Reshaping a minibinder for a universal stress protein

The target, a universal stress protein from Chloroflexota: MSVEYKKIMVTLDGSTLAAQALPHALALAELHQAELILFRVVQEAHFVEEFVTEGKIQVDQRQEQWLNEATTALDELAAELRLHQLKVTPVVEVGLPAEAIVDYARQHEVSLIVMSTHGRTGLARWVYGSVADKVLRGAPCPVLLVRAVI

The starting binder, 67 residues long: SEEREERLAAREEELEEALEKVKDKFSDDEEEKFAALAFLFLNNENGNEAEDDFLFEALMKFLKKFQ

Structure prediction before any mutation:
């Protein structure tokens, strides 16, 4: 078979459930000597500006906090993974998850997207399913869905 | 804390009930925006009550727009 994965994106959101996709992405990156892109989307807090109620914390401060936490966590993970002698690129973007994933994959010629889904019910199932569905419909490359277990 | 976990579980159930009533009215863009914000609420494992309140209030107000 002549399929080569040169750039493998794993999508992360800070949860232990999303992190279950990482071992799969890592294994494939090692097998193919691929660049591993750790991709995290930080939501735009200003998207819900009309929905914000009175509070003591500014939307801008929350946006900065979310961005800083994501960047720190992803940089630490990248440093850990580089000990496996792989090219690891941490990427944090602000925006809508599915749109950001698809746009980055297209622009940087990502060859495989690896992401977790849930078997949970209720709100969580809908949320994770909605993002995965949009990525599947728009992705410019194969998508590997890892069913996370609780 | 146990109190925080109980409050979050009740809020998740309330959000689910409200979502079921209006989700069919979402455009693709609105669906993605709601899902993105709900990701933060569901994965705010180290958040404080102020952040929990902010995310919950934003999510509920988002849903009320479609009622």
């Amino acid at each position: 078979m002549s399929v080569e994965y040169k750039k493998i994106m794993v999508t992360l959101d800070g949860s232990t459930l999303a992190a279950q996709a990482l071992p799969h992405a890592l294994a494939l990156a090692e097998l193919h000597q691929a660049e591993l892109i750790l991709f995290r989307v930080v939501q735009e807090a200003h998207f819900v500006e009309e929905f914000v109620t009175e509070g003591k914390i500014q939307v801008d401060q929350r946006q900065e906090q979310w961005l800083n936490e994501a960047t720190t966590a992803l940089d630490e993970l990248a440093a850990e993974l580089r000990l496996h002698q792989l090219k690891v690129t941490p990427v944090v973007e602000v925006g809508l998850p599915a749109e950001a994933i698809v746009d980055y994959a297209r622009q940087h010629e990502v060859s495989l997207i690896v992401m977790s889904t849930h078997g949970r019910t209720g709100l969580a199932r809908w949320v994770y399913g909605s993002v995965a569905d949009k990525v599947l419909r728009g992705a410019p490359c194969p998508v590997l869905l890892v069913r996370a277990v609780i | 804390s146990e109190e925080r976990e109980e409050r979050l579980a009740a809020r998740e159930e309330e959000l689910e009930e409200a979502l079921e009533k209006v989700k069919d009215k979402f455009s693709d863009d609105e669906e993605e925006k709601f899902a993105a914000l709900a990701f933060l609420f569901l994965n705010n494992e180290n958040g404080n009550e102020a952040e929990d309140d902010f995310l919950f209030e934003a999510l509920m107000k988002f849903l009320k727009k479609f009622q």

The binder's first helix lies beside target Gly122, Leu123 and Trp126. Its second runs from target Lys134 past Val127 and Tyr128 toward Gln43, and its third meets target Phe51 and Trp66. All structures and binding effects here are inferred by computation, not observed.

Each variant is made from, and compared with, the best design so far. Replacements are always in the binder, and residues with three-letter names belong to the target unless marked as the binder's.

What does A36K/L42A/E57D/F62S do? Binder Ala36 sits against Gln43 and Pro97, binder Leu42 against Leu123, Ala124 and Val127, and binder Phe62 against Phe51, which binder Glu57 only grazes.

Prediction: Binding is greatly reduced, and no reliable complex emerges. Stripping two hydrophobic side chains while crowding in a lysine may be responsible.

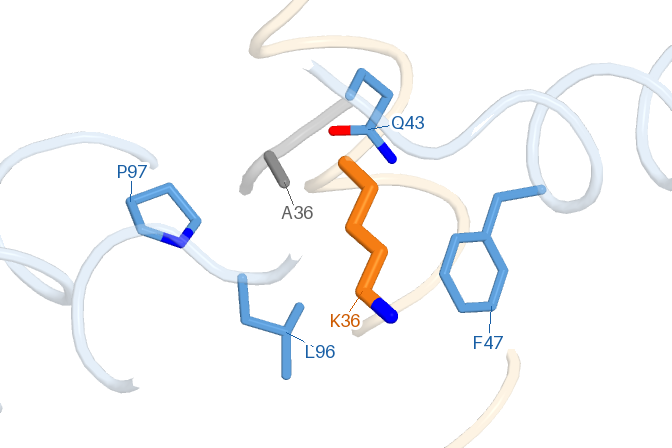
A36K near target Gln43, Phe47 and Pro97, with the old side chain gray, the new one orange and target residues blue. In every panel, a dashed line is a polar contact in that particular model; the text follows the consensus of the predictions, so the two can differ.

How does A35Y/F54W fare? Binder Ala35 touches Trp126 and Val127, while binder Phe54 lies among Val52, Val59, Arg62 and Trp66.

Prediction: The calculation disfavors it. The tyrosine adds Pro97 and Val131, but the tryptophan keeps only Val52, and binder Glu31 loses its salt bridge to Lys134. The larger rings may shift the binder's seating.

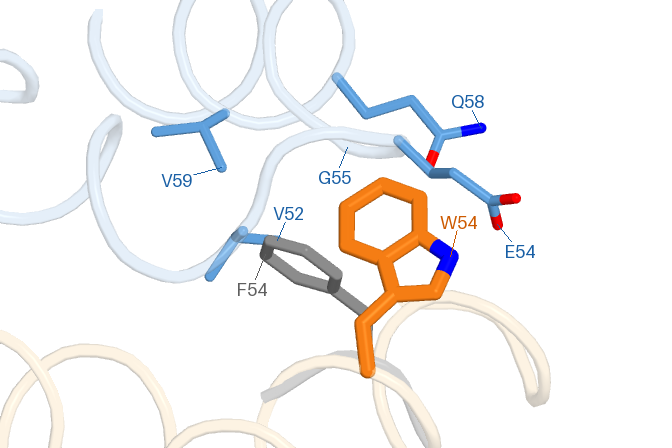
F54W near target Val52 and Val59, with the old binder overlaid on the new pose.

What about D28P/E32Q/A35R/N43K? Binder Asp28 skims Lys134, and binder Ala35 touches Trp126 and Val127. Binder Glu32 hydrogen-bonds to the backbone of Ala98 and Glu99, and binder Asn43 to Tyr128.

Prediction: A weaker binder is expected. The arginine reaches Trp126's backbone, but those earlier hydrogen bonds vanish and the lysine lands near Arg40, where like charges probably repel.

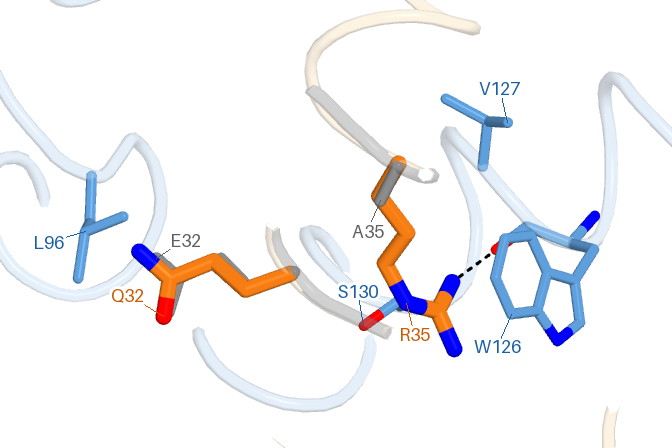
E32Q/A35R near target Leu96, Trp126 and Ser130, with the old binder overlaid on the new pose.

What follows from E16F/A35I/N46D/L59A? Binder Glu16 touches Gly122, and binder Ala35 touches Trp126 and Val127. Binder Asn46 and Leu59 have no lasting target contact.

Prediction: Binding is improved, and this becomes the best design so far. The phenylalanine adds Leu123, while the isoleucine meets Trp126, Ser130 and Lys134. Covering more of this largely hydrophobic stretch plausibly helps, though neither replacement is tested alone.

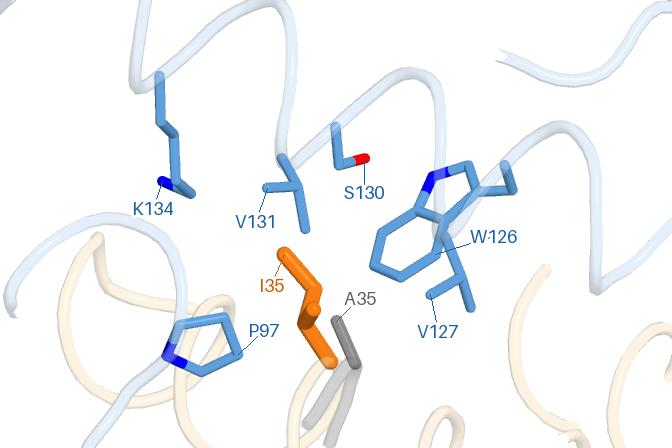
A35I near target Trp126, Ser130 and Lys134.

How does L37I/F39L compare? In the second helix, binder Leu37 touches Phe47, Val48 and Phe51, and binder Phe39 touches Asp13, Val127 and Tyr128.

Prediction: The calculation favors it, and both replacements are carried forward. The isoleucine keeps only Phe51, while the leucine trades Asp13 for Pro97. A smaller hydrophobic side chain at 39 may fit more comfortably, away from the charged aspartate.

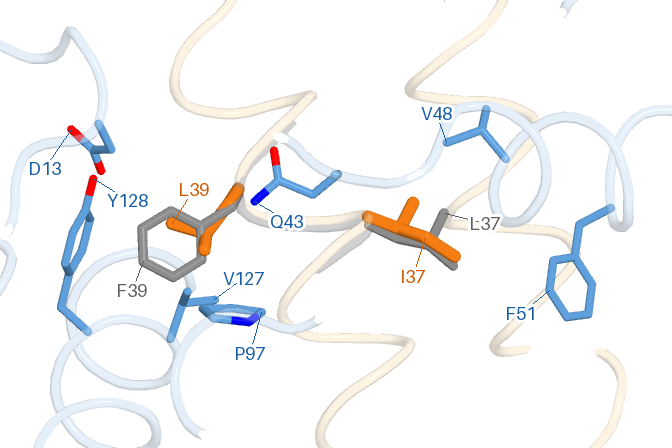
L37I/F39L near target Phe51, Pro97, Val127 and Tyr128.

What does A36N/F62M/K65R bring? Binder Ala36 now only brushes Gln43, Leu96 and Pro97, while binder Phe62 and Lys65 rest on Phe51.

Prediction: Binding is essentially unchanged, so the variant is set aside. Phe51 stays covered, and the asparagine and arginine bond to the backbone of Glu44 and Glu50 respectively. The loss of binder Glu32's backbone bonds may offset this.

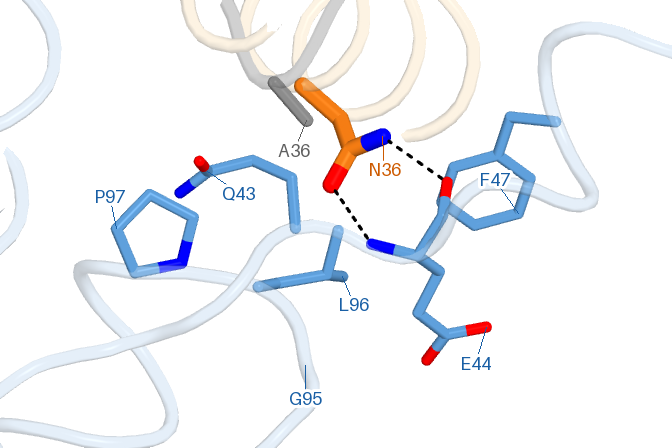
A36N near target Gln43, Glu44 and Phe47.

And E32D/E51M/F62M? Binder Glu32 bonds to the backbone of Ala98 and Glu99, binder Glu51 grazes Arg62, and binder Phe62 touches Phe51.

Prediction: The calculation has no real preference, and nothing is kept. The shorter aspartate exchanges those bonds for a salt bridge to Lys134, perhaps an even trade. Binder Met51 reaches Ile57, Arg62 and Trp66, and binder Met62 stays on Phe51.

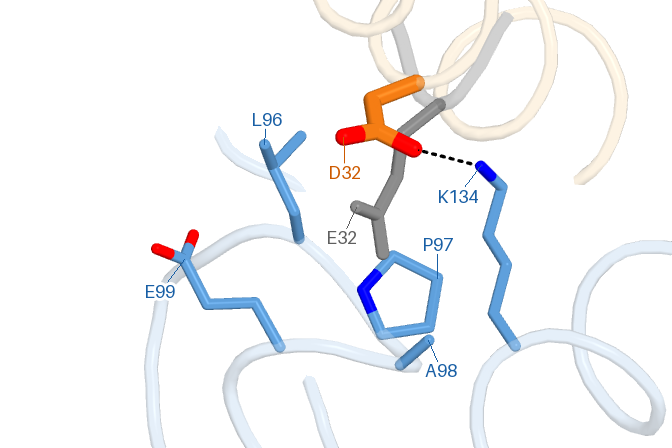
E32D near target Ala98, Glu99 and Lys134.

What happens with L15I/F16Y/A36L/E57Q? Binder Leu15 and Phe16 share Leu123, binder Ala36 brushes Gln43, Leu96 and Pro97, and binder Glu57 touches Val52.

Prediction: Binding is reduced. Positions 15 and 16 keep their partners, but the glutamine loosens from Val52. The new leucine meets Gln43 and Phe47 while binder Leu39 leaves Pro97, suggesting that bulk at 36 disturbs its neighbors.

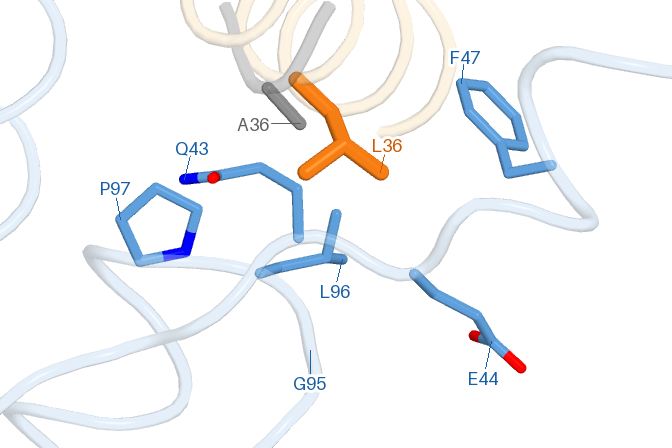
A36L near target Gln43, Phe47 and Pro97.

How does I37Q/L39I turn out? Binder Ile37 touches Phe51, and binder Leu39 touches Pro97, Val127 and Tyr128.

Prediction: Binding stays about level, and the best design so far stands. The glutamine moves to Val48, and the isoleucine retains Val127 and Tyr128. Position 37 seems to tolerate polarity, and 39 either aliphatic shape.

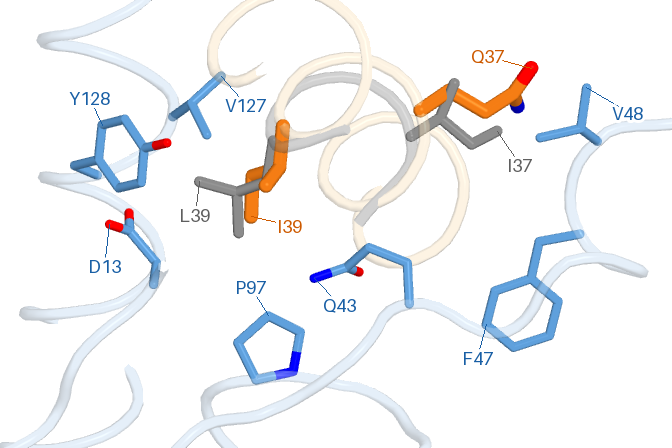
I37Q/L39I near target Val48, Val127 and Tyr128.

What comes of A36L/N43F/L55E/E57D? Binder Ala36 brushes Gln43, Leu96 and Pro97, and binder Asn43 hydrogen-bonds to Asp13 and Tyr128. Binder Glu57 touches Val52, while binder Leu55 has no regular partner.

Prediction: This is expected to be a weaker binder. The new leucine presses closer to the alanine's neighbors, and the aspartate leaves Val52. The phenylalanine lies against Ser15 and Tyr128 but cannot replace the asparagine's hydrogen bonds, a likely cost.

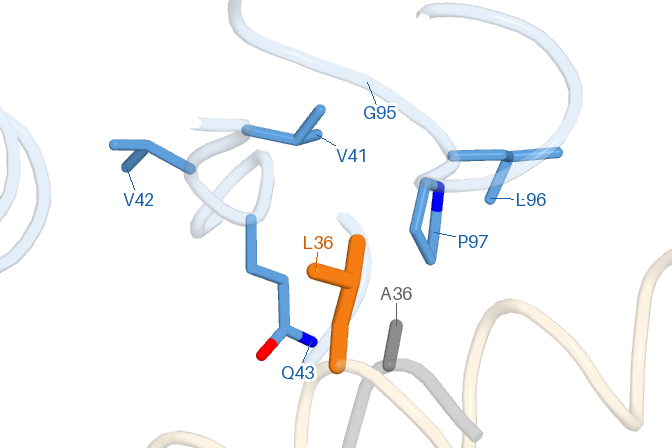
A36L near target Gln43, Leu96 and Pro97.

What is the effect of K23P/E31Y? Binder Lys23 skims Trp126, while binder Glu31 touches that ring and pairs with Lys134.

Prediction: The variant is disfavored. The tyrosine gains a hydrogen bond to Ser130 but forfeits the salt bridge. The proline makes no stable contact and may strain the first helix.

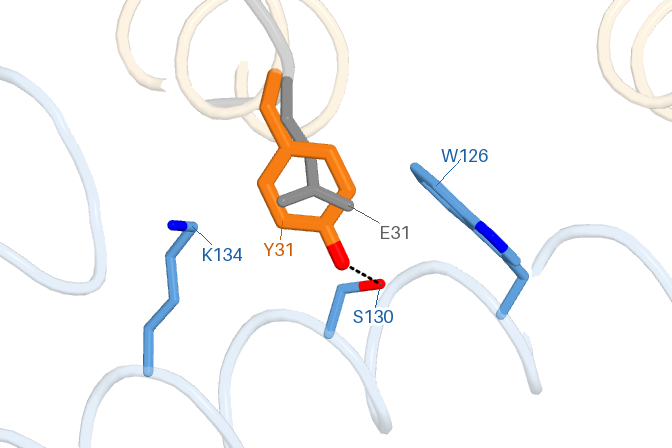
E31Y near target Trp126, Ser130 and Lys134.

How about I35W/L40W? Binder Ile35 meets Trp126, Ser130 and Lys134, and binder Leu40 meets Gln43 and Trp66.

Prediction: A much weaker binder is expected. Both tryptophans touch more of the target, with 35 adding Pro97, Val127 and Val131, and 40 spreading to Ala45, Val48, Ile57 and Arg62. The contacts alone do not explain the drop, though the rings may be too bulky.

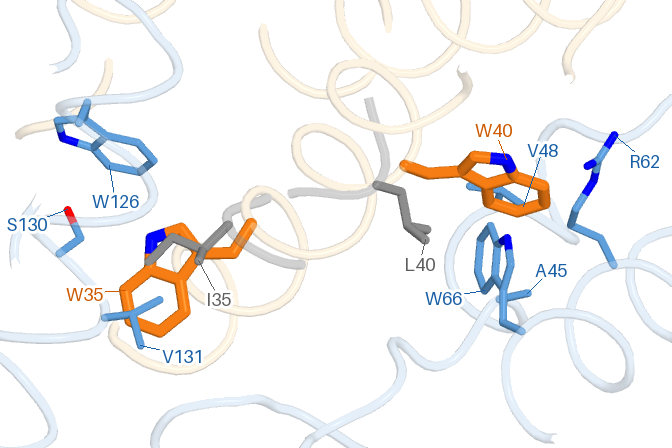
I35W/L40W near target Val48, Trp66, Trp126 and Val131.

Where does E31R/I35H/E45R/K61H lead? Binder Glu31 pairs with Lys134, and binder Ile35 lies on Trp126. Binder Glu45 skims Gly14 through Thr16, and binder Lys61 touches Phe51.

Prediction: Binding is sharply reduced, although the histidines bond to the backbone of Val127 and Phe51. Reversing the charge at 31 removes its salt bridge, and histidine at 35 is more polar than isoleucine. Both could hurt.

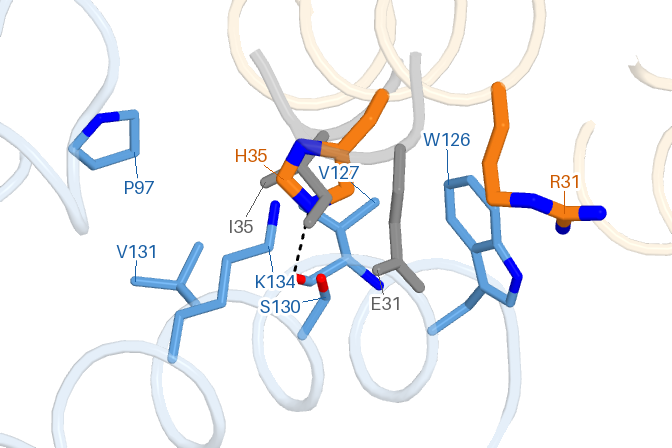
E31R/I35H near target Trp126, Val127 and Lys134.

What does A36N/L40M/E51M do? Binder Ala36 brushes Gln43, binder Leu40 touches Gln43 and Trp66, and binder Glu51 grazes Arg62.

Prediction: Binding is effectively the same, and the variant is dropped. The asparagine bonds to Glu44's backbone, binder Met40 adds Ala45 and Val48, and binder Met51 meets Arg62 and Trp66. Binder Glu32 again loses its backbone bonds, possibly cancelling the gains.

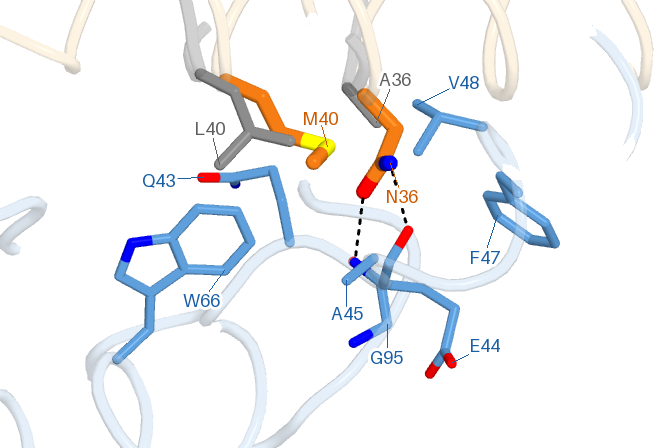
A36N/L40M near target Gln43, Glu44, Val48 and Trp66.

How does E32D/L40M/F62M fare? Binder Glu32 bonds to the backbone of Ala98 and Glu99, binder Leu40 touches Gln43 and Trp66, and binder Phe62 touches Phe51.

Prediction: Binding is improved, making this the best design so far. The aspartate pairs with Lys134, binder Met40 adds Phe47 and Val48, and binder Met62 holds Phe51. Flexible methionine may fill the space at 40 well, but each replacement has already appeared in a neutral variant, so the combination seems to matter.

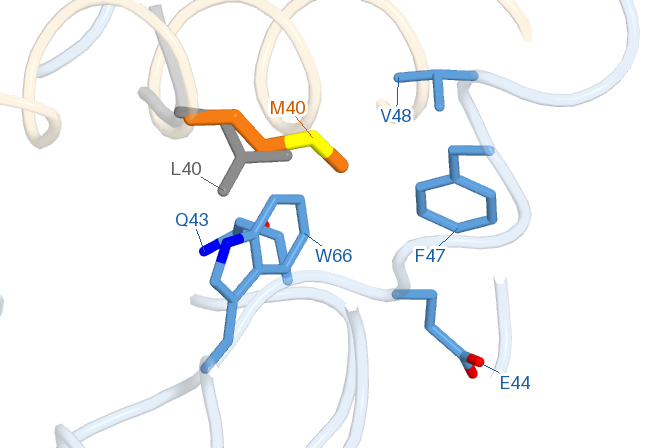
L40M near target Gln43, Phe47, Val48 and Trp66.

What about E12K/L15I/F16Q/A58K? Binder Glu12, Leu15 and Phe16 surround Leu123, with the glutamate also bonding to Ala124's backbone. Binder Ala58 touches Val48.

Prediction: The calculation disfavors it. The glutamine bonds to Leu123's backbone, but position 12 loses its own bond. Binder Lys58 pairs with Glu50 while binder Lys33 lets go of it, so that salt bridge may add little.

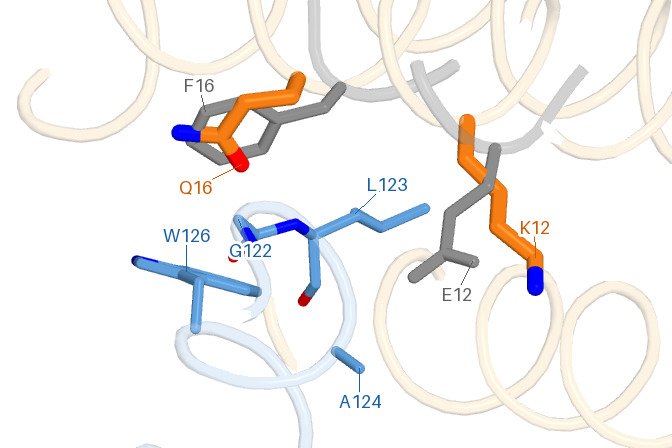
E12K/F16Q near target Gly122, Leu123 and Ala124.

What happens with E12P/A58V? Binder Glu12 holds Leu123 and Ala124's backbone, and binder Ala58 touches Val48.

Prediction: Binding is reduced. The proline loses the hydrogen bond and may distort its helix. The valine adds Phe51 and Val52, but binder Ile37 leaves Phe51, perhaps crowded out.

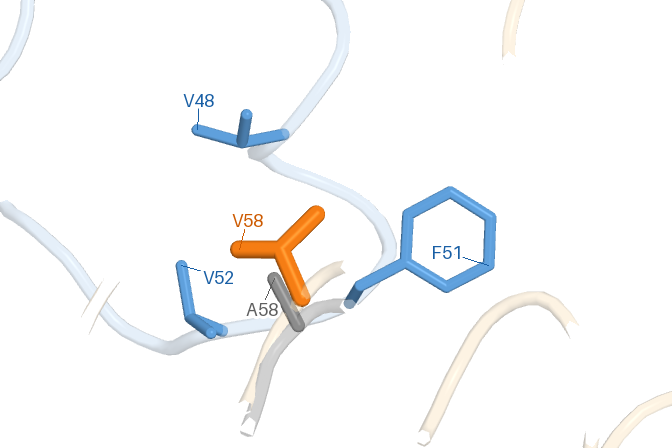
A58V near target Val48, Phe51 and Val52.

How does F26M/K65R compare? Binder Phe26, in a loop, has no lasting target contact. Binder Lys65 touches Phe51 and pairs with Glu50.

Prediction: A weaker binder is expected. The methionine stays clear of the target and the arginine keeps both partners, so these contacts offer no explanation. Elsewhere, binder Lys33 loses Glu50 and binder Ile37 loses Phe51.

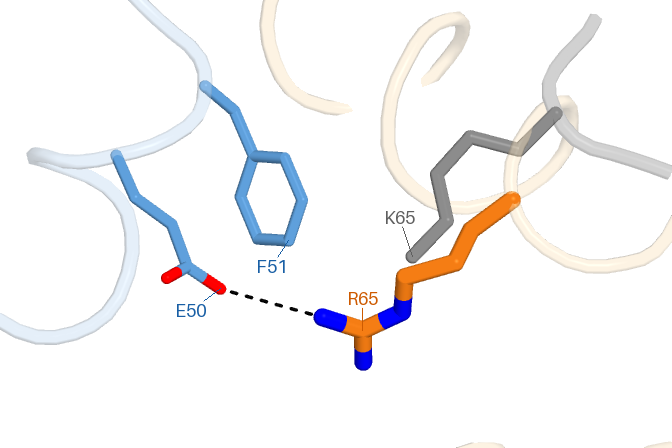
K65R near target Glu50 and Phe51.

The best design overall carries E16F/E32D/A35I/L37I/F39L/L40M/N46D/L59A/F62M. It has a confidently modelled interface and is predicted to bind far better than the start.

Its sequence: SEEREERLAAREEELFEALEKVKDKFSDDEEDKFIAIALMFLNNEDGNEAEDDFLFEAAMKMLKKFQ

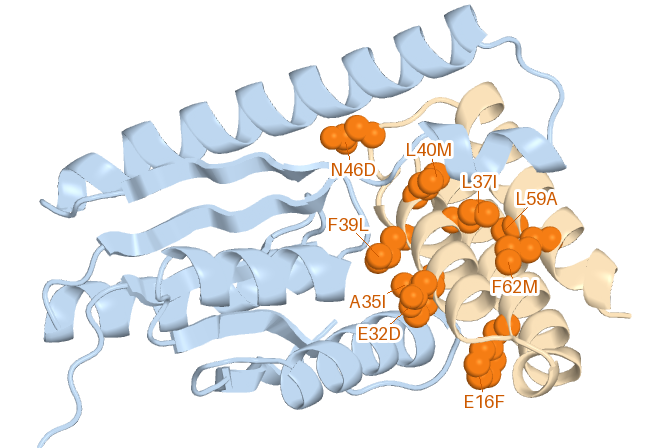
The final complex, with the target pale blue, the binder pale orange and side chains changed from the start as orange spheres.

What does this target want? The predictions, all from combined replacements, favor hydrophobic cover on two patches. Around target Leu123 through Tyr128, that means binder Leu15, Phe16, Leu19, Phe34 and Leu42, with medium aliphatic side chains at 35 and 39. Around target Phe47, Val48 and Phe51, it means binder Met40, Phe54 and Met62, with alanine at 36 and 58.

They also favor matched polar partners: acids at binder 31 and 32 for target Lys134, binder Lys33 and Lys65 for target Glu50, binder Asn43 for target Asp13 and Tyr128, and binder Glu12 for target Ala124's backbone. The calculation disfavors variants with large rings at 35 or 40, leucine or lysine at 36, prolines in the helices, or replacements of binder Glu12, Glu31 or Asn43. Fit appears to count for more than simply touching more of the target.